# Antibody mutations at the surface of an anti-sigma factor antagonist

The target was a bacterial anti-sigma factor antagonist.

Target sequence: MKFDTKKEKGFTVVSITGKMDALTTPEAESKLTGLIEAGERDLVVDLEGLDYISSAGLRGILATAKRLKAERGDIVFANLQGHVTEVFKISGFHSLFKIFDSVDAAVNELRRTE

Starting Fv, numbered sequentially along each chain: VH: EVQLVESGGGLVQPGGSLRLSCAASGFTDDYYLIHWVRQSPGKGLEWVARIMPWIDNTRYADSVKGRFTISADTSKNTAYLQMNSLRAEDTAIYYCSRSDALQPHLLEYWGQGTLVTVSS VL: DIQMTQSPILLSASVGDRVTITCRASQDIGNLLAWYQQRTNGSPRLLIYSASTLRSGVPSRFSGSRSGTDFTLTISSLQPEDIADYYCQQLLDLPLTFGAGTKVEIK

Computed backbone of the complex, before any changes:
């Protein structure tokens, strides 16, 4: 699993590449927690490079969303691909979270609702 | 041992207001949704609204949007449906239901229902 | 909105009969369908989810299947306690939508 961050128009964009499963999700959660503890509140998660997500990965997303809400922050997703798109659909996550076709679309929506 | 109990139904005039409660007990997971689903003789089962209590995420059916507000008090394990500007077509048995956040559309647990009658 | 067309509206059968109820989705929903039972004066009770997965505690005479957008609930040998209304529900998207129901009664 590869985890990268950048700033886009004042928002933190997180790119997760590889797999989010029971073995890798704890690292992803630790890094997301680190961003929140450093003051990040609105995260755009770019999943273009994510090939696989298990139920453990999905619970990691729920836990991150809960932590961000406690700090009055938000989490949105962009660039879902292949199998991960189907997992979000089957699990109903597409109705729980905002999902965008691009990082730019996600950032623009976050700026509009500031 | 898990249980959902609705309360607050009754008879109300058109244009009136009523607040329903859904008290939950025996559940241990924080990652869940509460739904309201109503049932009437002419329309069958109709989904009304849902909330993810642990994040501020609510959704409403178009027929109730702007008139009904779903909310929750997690310290009391209770969800609420505030119903304003009630109409005759809102007459129904109102059920609360609970879903797991990993299967948010699956209505796994249901309460006994509470009757709302809107009539002059 | 996803429409769920359920048939028949009324089904009369004898104890021991094999009973089938069908539900058609207005679009592809994959396996994302649940079946509920509601007895007189009772609440809906989940029987089957993901089209064919039996909920724990539901008798094995209940089964579900899918062919494209057509879904079937089967009771292999109807029992007196199976007198109820049955509803399908799509699990894909909001608003959540249900079939109109099938009333099952004993001759």
């Amino acid at each position: 699993m590869k985890f990268d961050t950048k700033k886009e128009k004042g928002f933190t964009v997180v790119s997760i590449t590889g797999k989010m499963d029971a073995l890798t999700t704890p690292e992803a959660e630790s890094k997301l927690t680190g961003l929140i503890e450093a003051g990040e509140r609105d995260l755009v998660v770019d999943l273009e490079g994510l090939d696989y997500i298990s139920s453990a990965g999905l619970r990691g997303i729920l836990a991150t969303a809960k932590r961000l809400k406690a700090e009055r922050g938000d989490i949105v997703f962009a660039n879902l691909q292949g199998h991960v798109t189907e997992v979000f659909k089957i699990s109903g996550f597409h109705s729980l979270f905002k999902i965008f076709d691009s990082v730019d679309a996600a950032v623009n929506e976050l700026r509009r609702t500031e | 041992e898990v249980q959902l109990v609705e309360s607050g139904g009754g008879l109300v005039q058109p244009g009136g207001s009523l607040r329903l409660s859904c008290a939950a007990s025996g559940f241990t997971d924080d990652y869940y949704l509460i739904h309201w689903v109503r049932q009437s003789p002419g329309k069958g089962l109709e989904w009304v609204a849902r909330i993810m209590p642990w994040i501020d995420n609510t959704r409403y059916a178009d027929s109730v949007k702007g008139r009904f507000t779903i909310s929750a008090d997690t310290s009391k394990n209770t969800a609420y449906l505030q119903m304003n500007s009630l109409r005759a077509e809102d007459t129904a048995i109102y059920y609360c239901s609970r879903s797991d956040a990993l299967q948010p559309h699956l209505l796994e647990y249901w309460g006994q229902g509470t009757l709302v009658t809107v009539s002059s | 909105d996803i429409q769920m067309t359920q048939s028949p509206i009324l089904l009369s059968a004898s104890v021991g009969d094999r009973v089938t109820i069908t539900c058609r989705a207005s679009q592809d929903i994959g396996n994302l369908l649940a079946w509920y039972q509601q007895r007189t004066n009772g609440s809906p009770r989940l029987l089957i989810y993901s089209a064919s997965t039996l909920r724990s505690g539901v008798p094995s005479r209940f089964s579900g299947s899918r062919s494209g957008t057509d879904f079937t609930l089967t009771i292999s040998s109807l029992q007196p306690e199976d007198i109820a209304d049955y509803y399908c529900q799509q699990l894909l998207d909001l608003p959540l939508t249900f079939g109109a129901g099938t009333k099952v009664e004993i001759k």

All structures were modeled, and the effects on binding are computed estimates that have not been tested by experiment.

## CDR-H2 and the CDR3 loops

The first variant combined VH W54->M and VH R59->Y. The tryptophan had rested against target L62, A65 and K66, while the arginine only grazed target S95. Of the two, the starting design and this variant, the better predicted binder was the variant, which became the working design. VH M54 kept the contact with target K66, and VH Y59 made no lasting contact. A flexible side chain may have fitted beside the lysine more easily than a bulky ring, but either mutation could have been responsible.

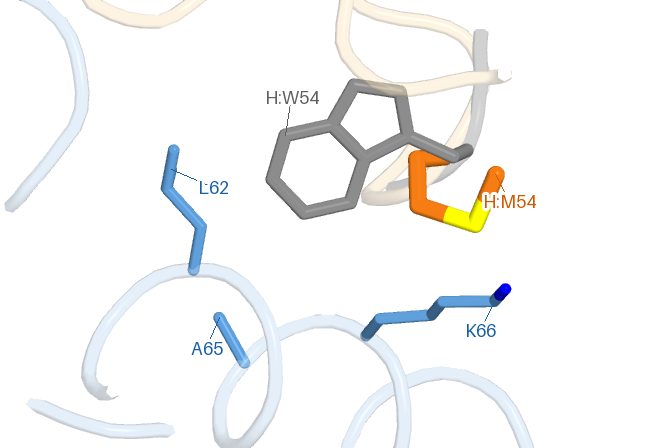
VH W54->M beside target L62, A65 and K66, with the old side chain gray, the new one orange and target residues blue. Only one of the repeated predictions is pictured each time, with dashes for its possible hydrogen bonds; the discussion ignores those that don't recur across predictions.

Next came VH P104->H and VL L92->H. The proline had lain against target S91, G92 and L96, and the leucine had brushed target K89 and H94. So changed, the binder was predicted to engage the target more readily, and both mutations were carried forward. VH H104 kept the proline's contacts, reached target F93 and hydrogen-bonded to the backbones of target S91 and G92, while VL H92 bonded through its backbone to target H94. The S91 bond joined two backbones and plausibly helped, since proline has no amide hydrogen to donate.

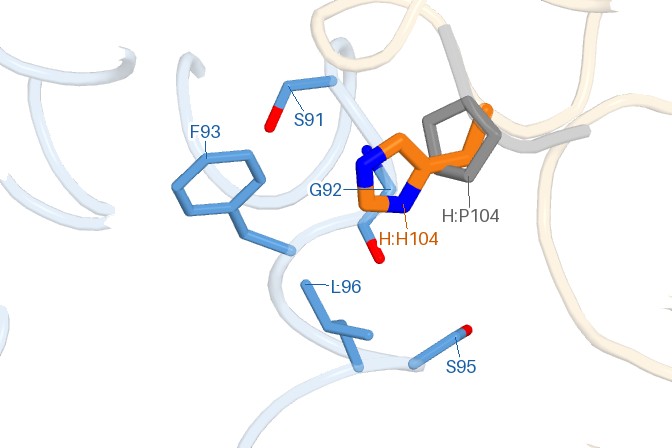
VH P104->H among target S91, G92, F93 and L96.

VH Y31->F was then paired with the reversion VH H104->P. The tyrosine had packed against target R59 and L62, and the histidine against target S91, G92, F93 and L96. Following these mutations, the target was expected to be bound far worse than by the working design, which was retained. VH F31 touched target L62 and A63 but not R59, and VH P104 lost both hydrogen bonds. Their loss was a likely cost, although the missing tyrosine hydroxyl may also have mattered.

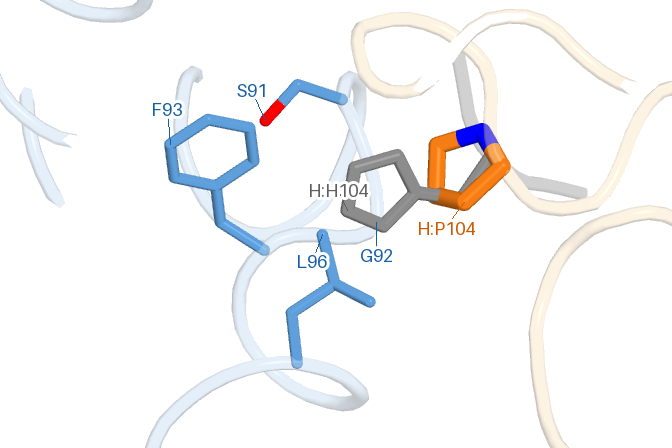
VH H104->P among target S91, G92, F93 and L96.

## CDR-H1 and the target helix from R59 to K66

Another variant carried VH Y31->V and VH I55->F, replacing the tyrosine on target R59 and L62 and an isoleucine on target A65, K66 and L96. The pair weakened the modeled interaction and was dropped. VH F55 touched the same residues as the isoleucine, whereas VH V31 had no stable contact. Valine was probably too short to reach the helix.

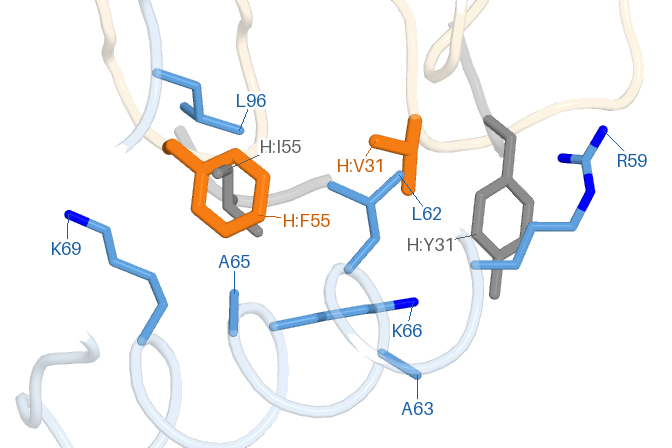
VH I55->F and VH Y31->V along target R59, L62, A65, K66 and L96.

VH Y31->W enlarged the ring on target R59 and L62, and VH D100->Y replaced an aspartate that only skimmed target R59. With both in place, predicted binding fell sharply, and neither was kept. VH W31 still packed against the same two residues, and VH Y100 remained at the fringe. The contacts did not explain the loss.

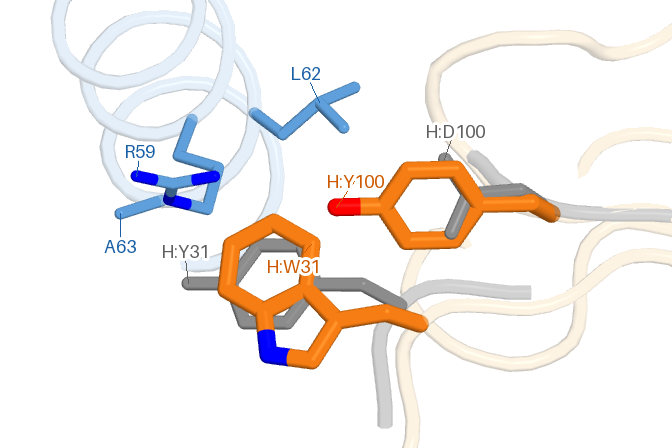
VH Y31->W and VH D100->Y near target R59, L62 and A63.

VH D30->A removed a carboxylate in marginal contact with target K66, while VL L32->I reshaped a side chain lying on target K89 and I90. This binder was expected to hold the target less tightly and was set aside. VH A30 had no steady partner, VL I32 retained only target K89, and VL D93 lost a hydrogen bond to target H94. Weaker attraction to K66, poorer VL packing or both could have accounted for the result.

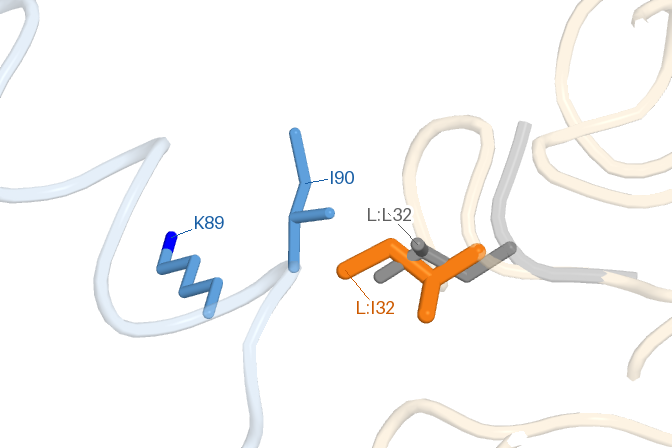
VL L32->I beside target K89 and I90.

## The target segment from K89 to F97

VH H104->V came with the reversion VL H92->L. The VH histidine had contacted target S91, G92, F93 and L96, and the VL histidine had bonded through its backbone to target H94. Between the working design and this variant, the predictions favored the variant, and it became the new working design. VH V104 kept the backbone bond to target S91, though not the G92 bond or the F93 contact. VL L92 kept the H94 bond and packed against target K89, while VH R50 and N57 gained hydrogen bonds to target S95 and L96, respectively.

This design differed from the first variant only at VH 104, so valine was predicted to outperform proline in an otherwise identical binder. Its free backbone amide was the likely reason.

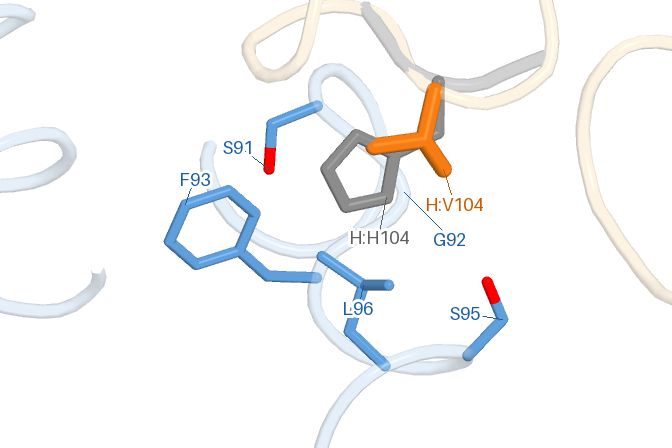
VH H104->V among target S91, G92, F93 and L96.

In the next variant, VH M54->F replaced the methionine on target L62 and K66, and VH H105->T replaced a histidine hydrogen-bonded to target S95. The modeled binder now bound less readily, so the working design stood. VH F54 touched only target K66, VH T105 made no persistent contact, and the salt bridge from VH D30 to target K66 disappeared. Threonine may have fallen short of S95, and the ring may have disturbed its neighbors.

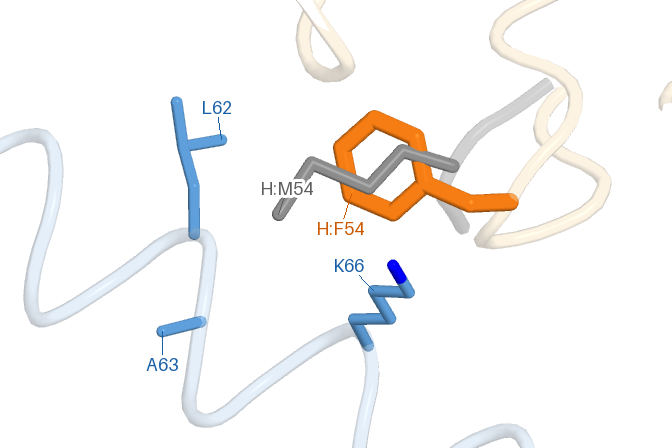
VH M54->F beside target L62, A63 and K66.

VH H105->R changed the same partner of target S95, alongside VL L32->F, whose leucine had rested on target I90. The target was predicted to be bound worse than by the working design, and the pair was discarded. VH R105 bonded to target H94 and the backbones of K89 and I90 instead of S95, and VL F32 covered target K89 and I90. However, VH V104 no longer packed against target S91, nor VL L92 against target K89. The larger side chains seemed to gain contacts at the expense of more useful ones.

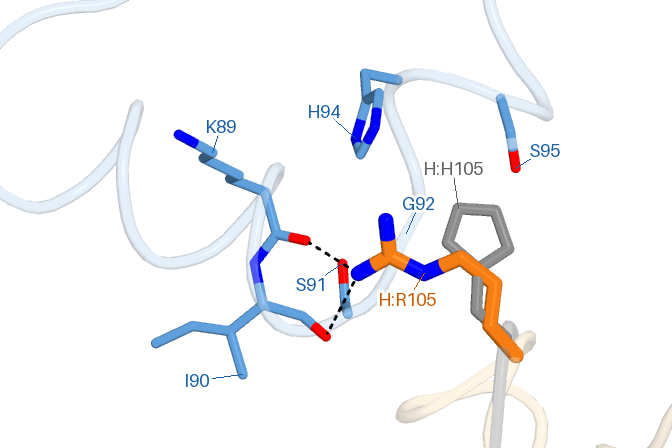
VH H105->R near target K89, I90, H94 and S95.

## The nonpolar patch and its basic rim

VH M52->F and VH M54->E replaced two methionines that both touched target L62, the first also meeting L96 and the second K66. Together they left the computed interaction about the same and were not adopted. VH F52 preserved the packing, and VH E54 formed a salt bridge with target K66 as VH D30 lost its own. The lysine had apparently just exchanged acidic partners.

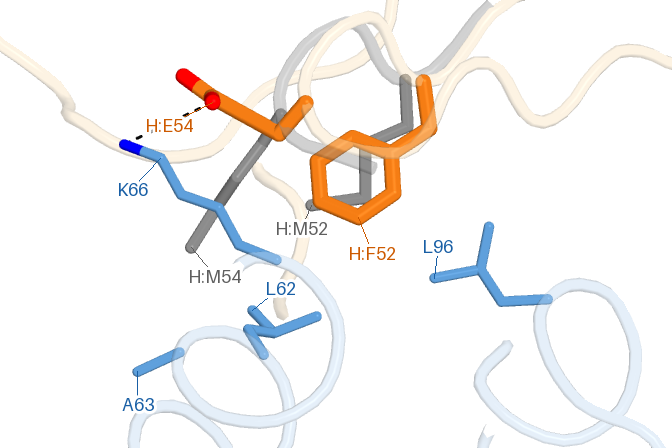
VH M54->E and VH M52->F beside target L62, K66 and L96.

VH L102->D was combined with VH V104->P. The leucine had nestled among target S55, L58, R59 and F93, and the valine had held the backbone bond to target S91. With these mutations, predicted binding dropped steeply, and the variant was abandoned. VH D102 traded all its packing for a salt bridge to target R59, and proline again lacked the backbone bond. One ion pair probably could not repay those losses, whose separate costs remained unknown.

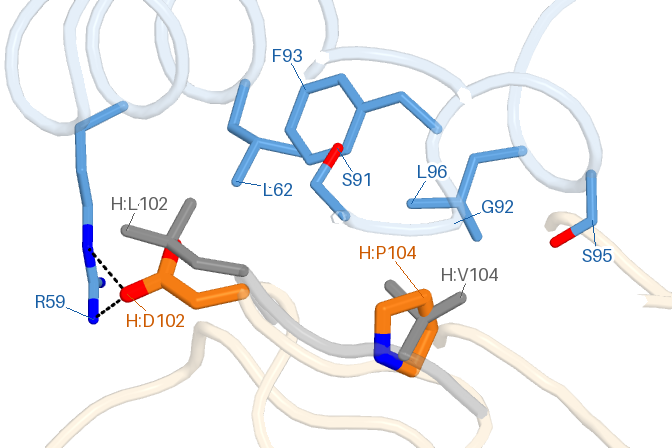
VH L102->D and VH V104->P near target R59, S91, G92 and F93.

VH Y31->E altered the tyrosine on target R59 and L62, and VH Q103->V altered a glutamine at the edge of target I90 and S91. This binder was expected to bind about as tightly as the working design, which stayed in place. VH E31 left target L62 but packed against R59 and formed a salt bridge with it, while VH V103 remained peripheral. Here charge pairing may have compensated for lost aromatic packing.

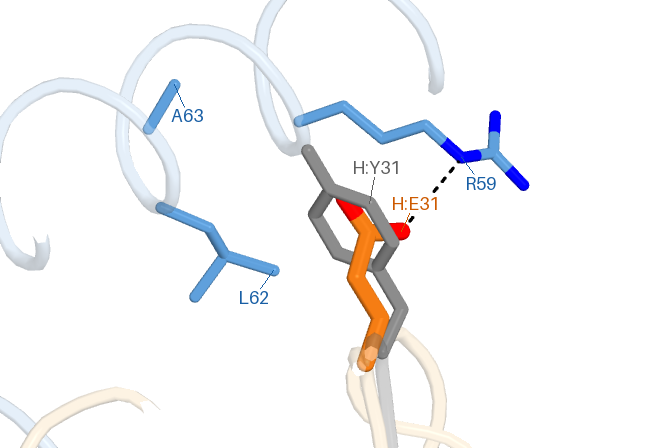
VH Y31->E beside target R59, L62 and A63.

VH M52->E and VH L102->T changed the methionine on target L62 and L96 and the leucine on target S55, L58, R59 and F93. Of the two designs, the working design was by far the better predicted binder and was kept. VH E52 lost target L62, and VH T102 lost target F93. VH D29 and D100 gained salt bridges to target R59, while VH D30 lost its bridge to K66. Polar groups likely paid a price for shedding water against this nonpolar surface.

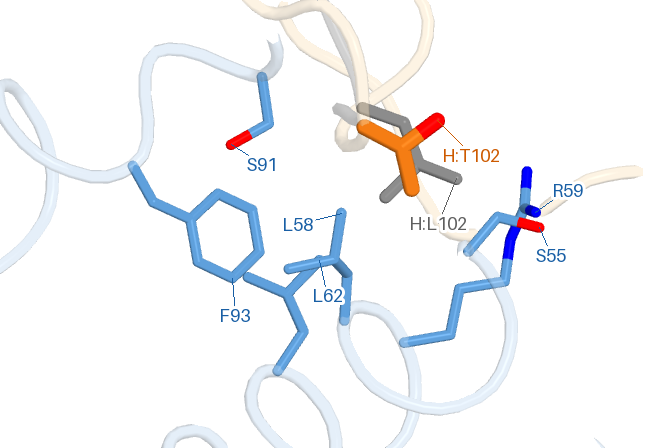
VH L102->T among target S55, L58, R59 and F93.

VH M54->D and VH H105->N revisited the methionine on target L62 and K66 and the histidine bonded to target S95. In the model, the binder bound much as before, and the mutations were not retained. VH D54 took over the salt bridge to target K66 from VH D30, and VH N105 maintained the S95 bond. Preserving that bond may have distinguished asparagine from threonine and arginine.

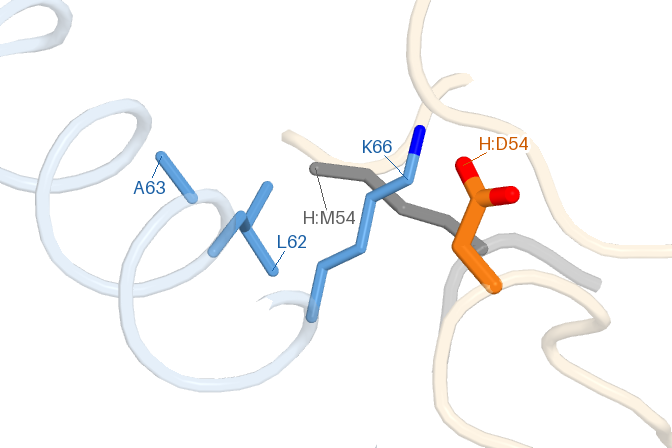
VH M54->D beside target L62, A63 and K66.

VH D56->N neutralized a residue lying against target K69, and VH L102->I moved the branch of the side chain on target S55, L58, R59 and F93. The target was predicted to be bound about as well as by the working design, which remained unchanged. VH N56 lost steady contact, VH I102 kept only target S55 and L58, and VH D100 gained a salt bridge to target R59. Since isoleucine, like threonine, missed F93, nonpolar bulk at VH 102 may have mattered more than that particular contact.

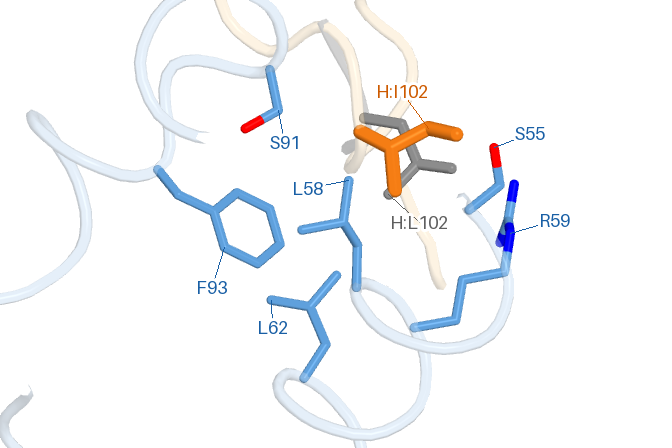
VH L102->I among target S55, L58, R59 and F93.

## The interface as a whole

The best design came from the seventh variant and was predicted to bind far better than the start, with a confidently modeled interface. It carried VH W54->M, VH R59->Y and VH P104->V, with VL back at its original sequence.

Final design: VH: EVQLVESGGGLVQPGGSLRLSCAASGFTDDYYLIHWVRQSPGKGLEWVARIMPMIDNTYYADSVKGRFTISADTSKNTAYLQMNSLRAEDTAIYYCSRSDALQVHLLEYWGQGTLVTVSS VL: DIQMTQSPILLSASVGDRVTITCRASQDIGNLLAWYQQRTNGSPRLLIYSASTLRSGVPSRFSGSRSGTDFTLTISSLQPEDIADYYCQQLLDLPLTFGAGTKVEIK

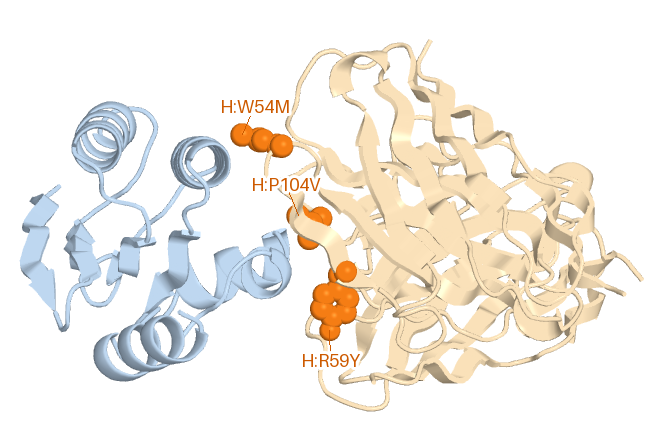
The whole final complex, with the target pale blue, the binder pale orange and side chains that differ from the start as orange spheres.

The predictions favored a nonpolar center: leucine or isoleucine at VH 102 against target S55 and L58, and methionine or phenylalanine at VH 52 against target L62 and L96. They most clearly favored a residue at VH 104, such as valine, that could bond to the backbone of target S91.

Around that center, they favored histidine or asparagine at VH 105 for target S95, tyrosine or glutamate at VH 31 for target R59, and an acid at VH 30 or 54 for target K66, with no evident gain from having both. Methionine also suited VH 54, and leucines at VL 32 and 92 covered target I90 and K89.

The choices to avoid, inferred mostly from paired mutations, were proline at VH 104, polar residues at VH 52 and 102, aromatic rings at VH 54, and side chains at VH 31 or 105 that gave up target R59 or S95.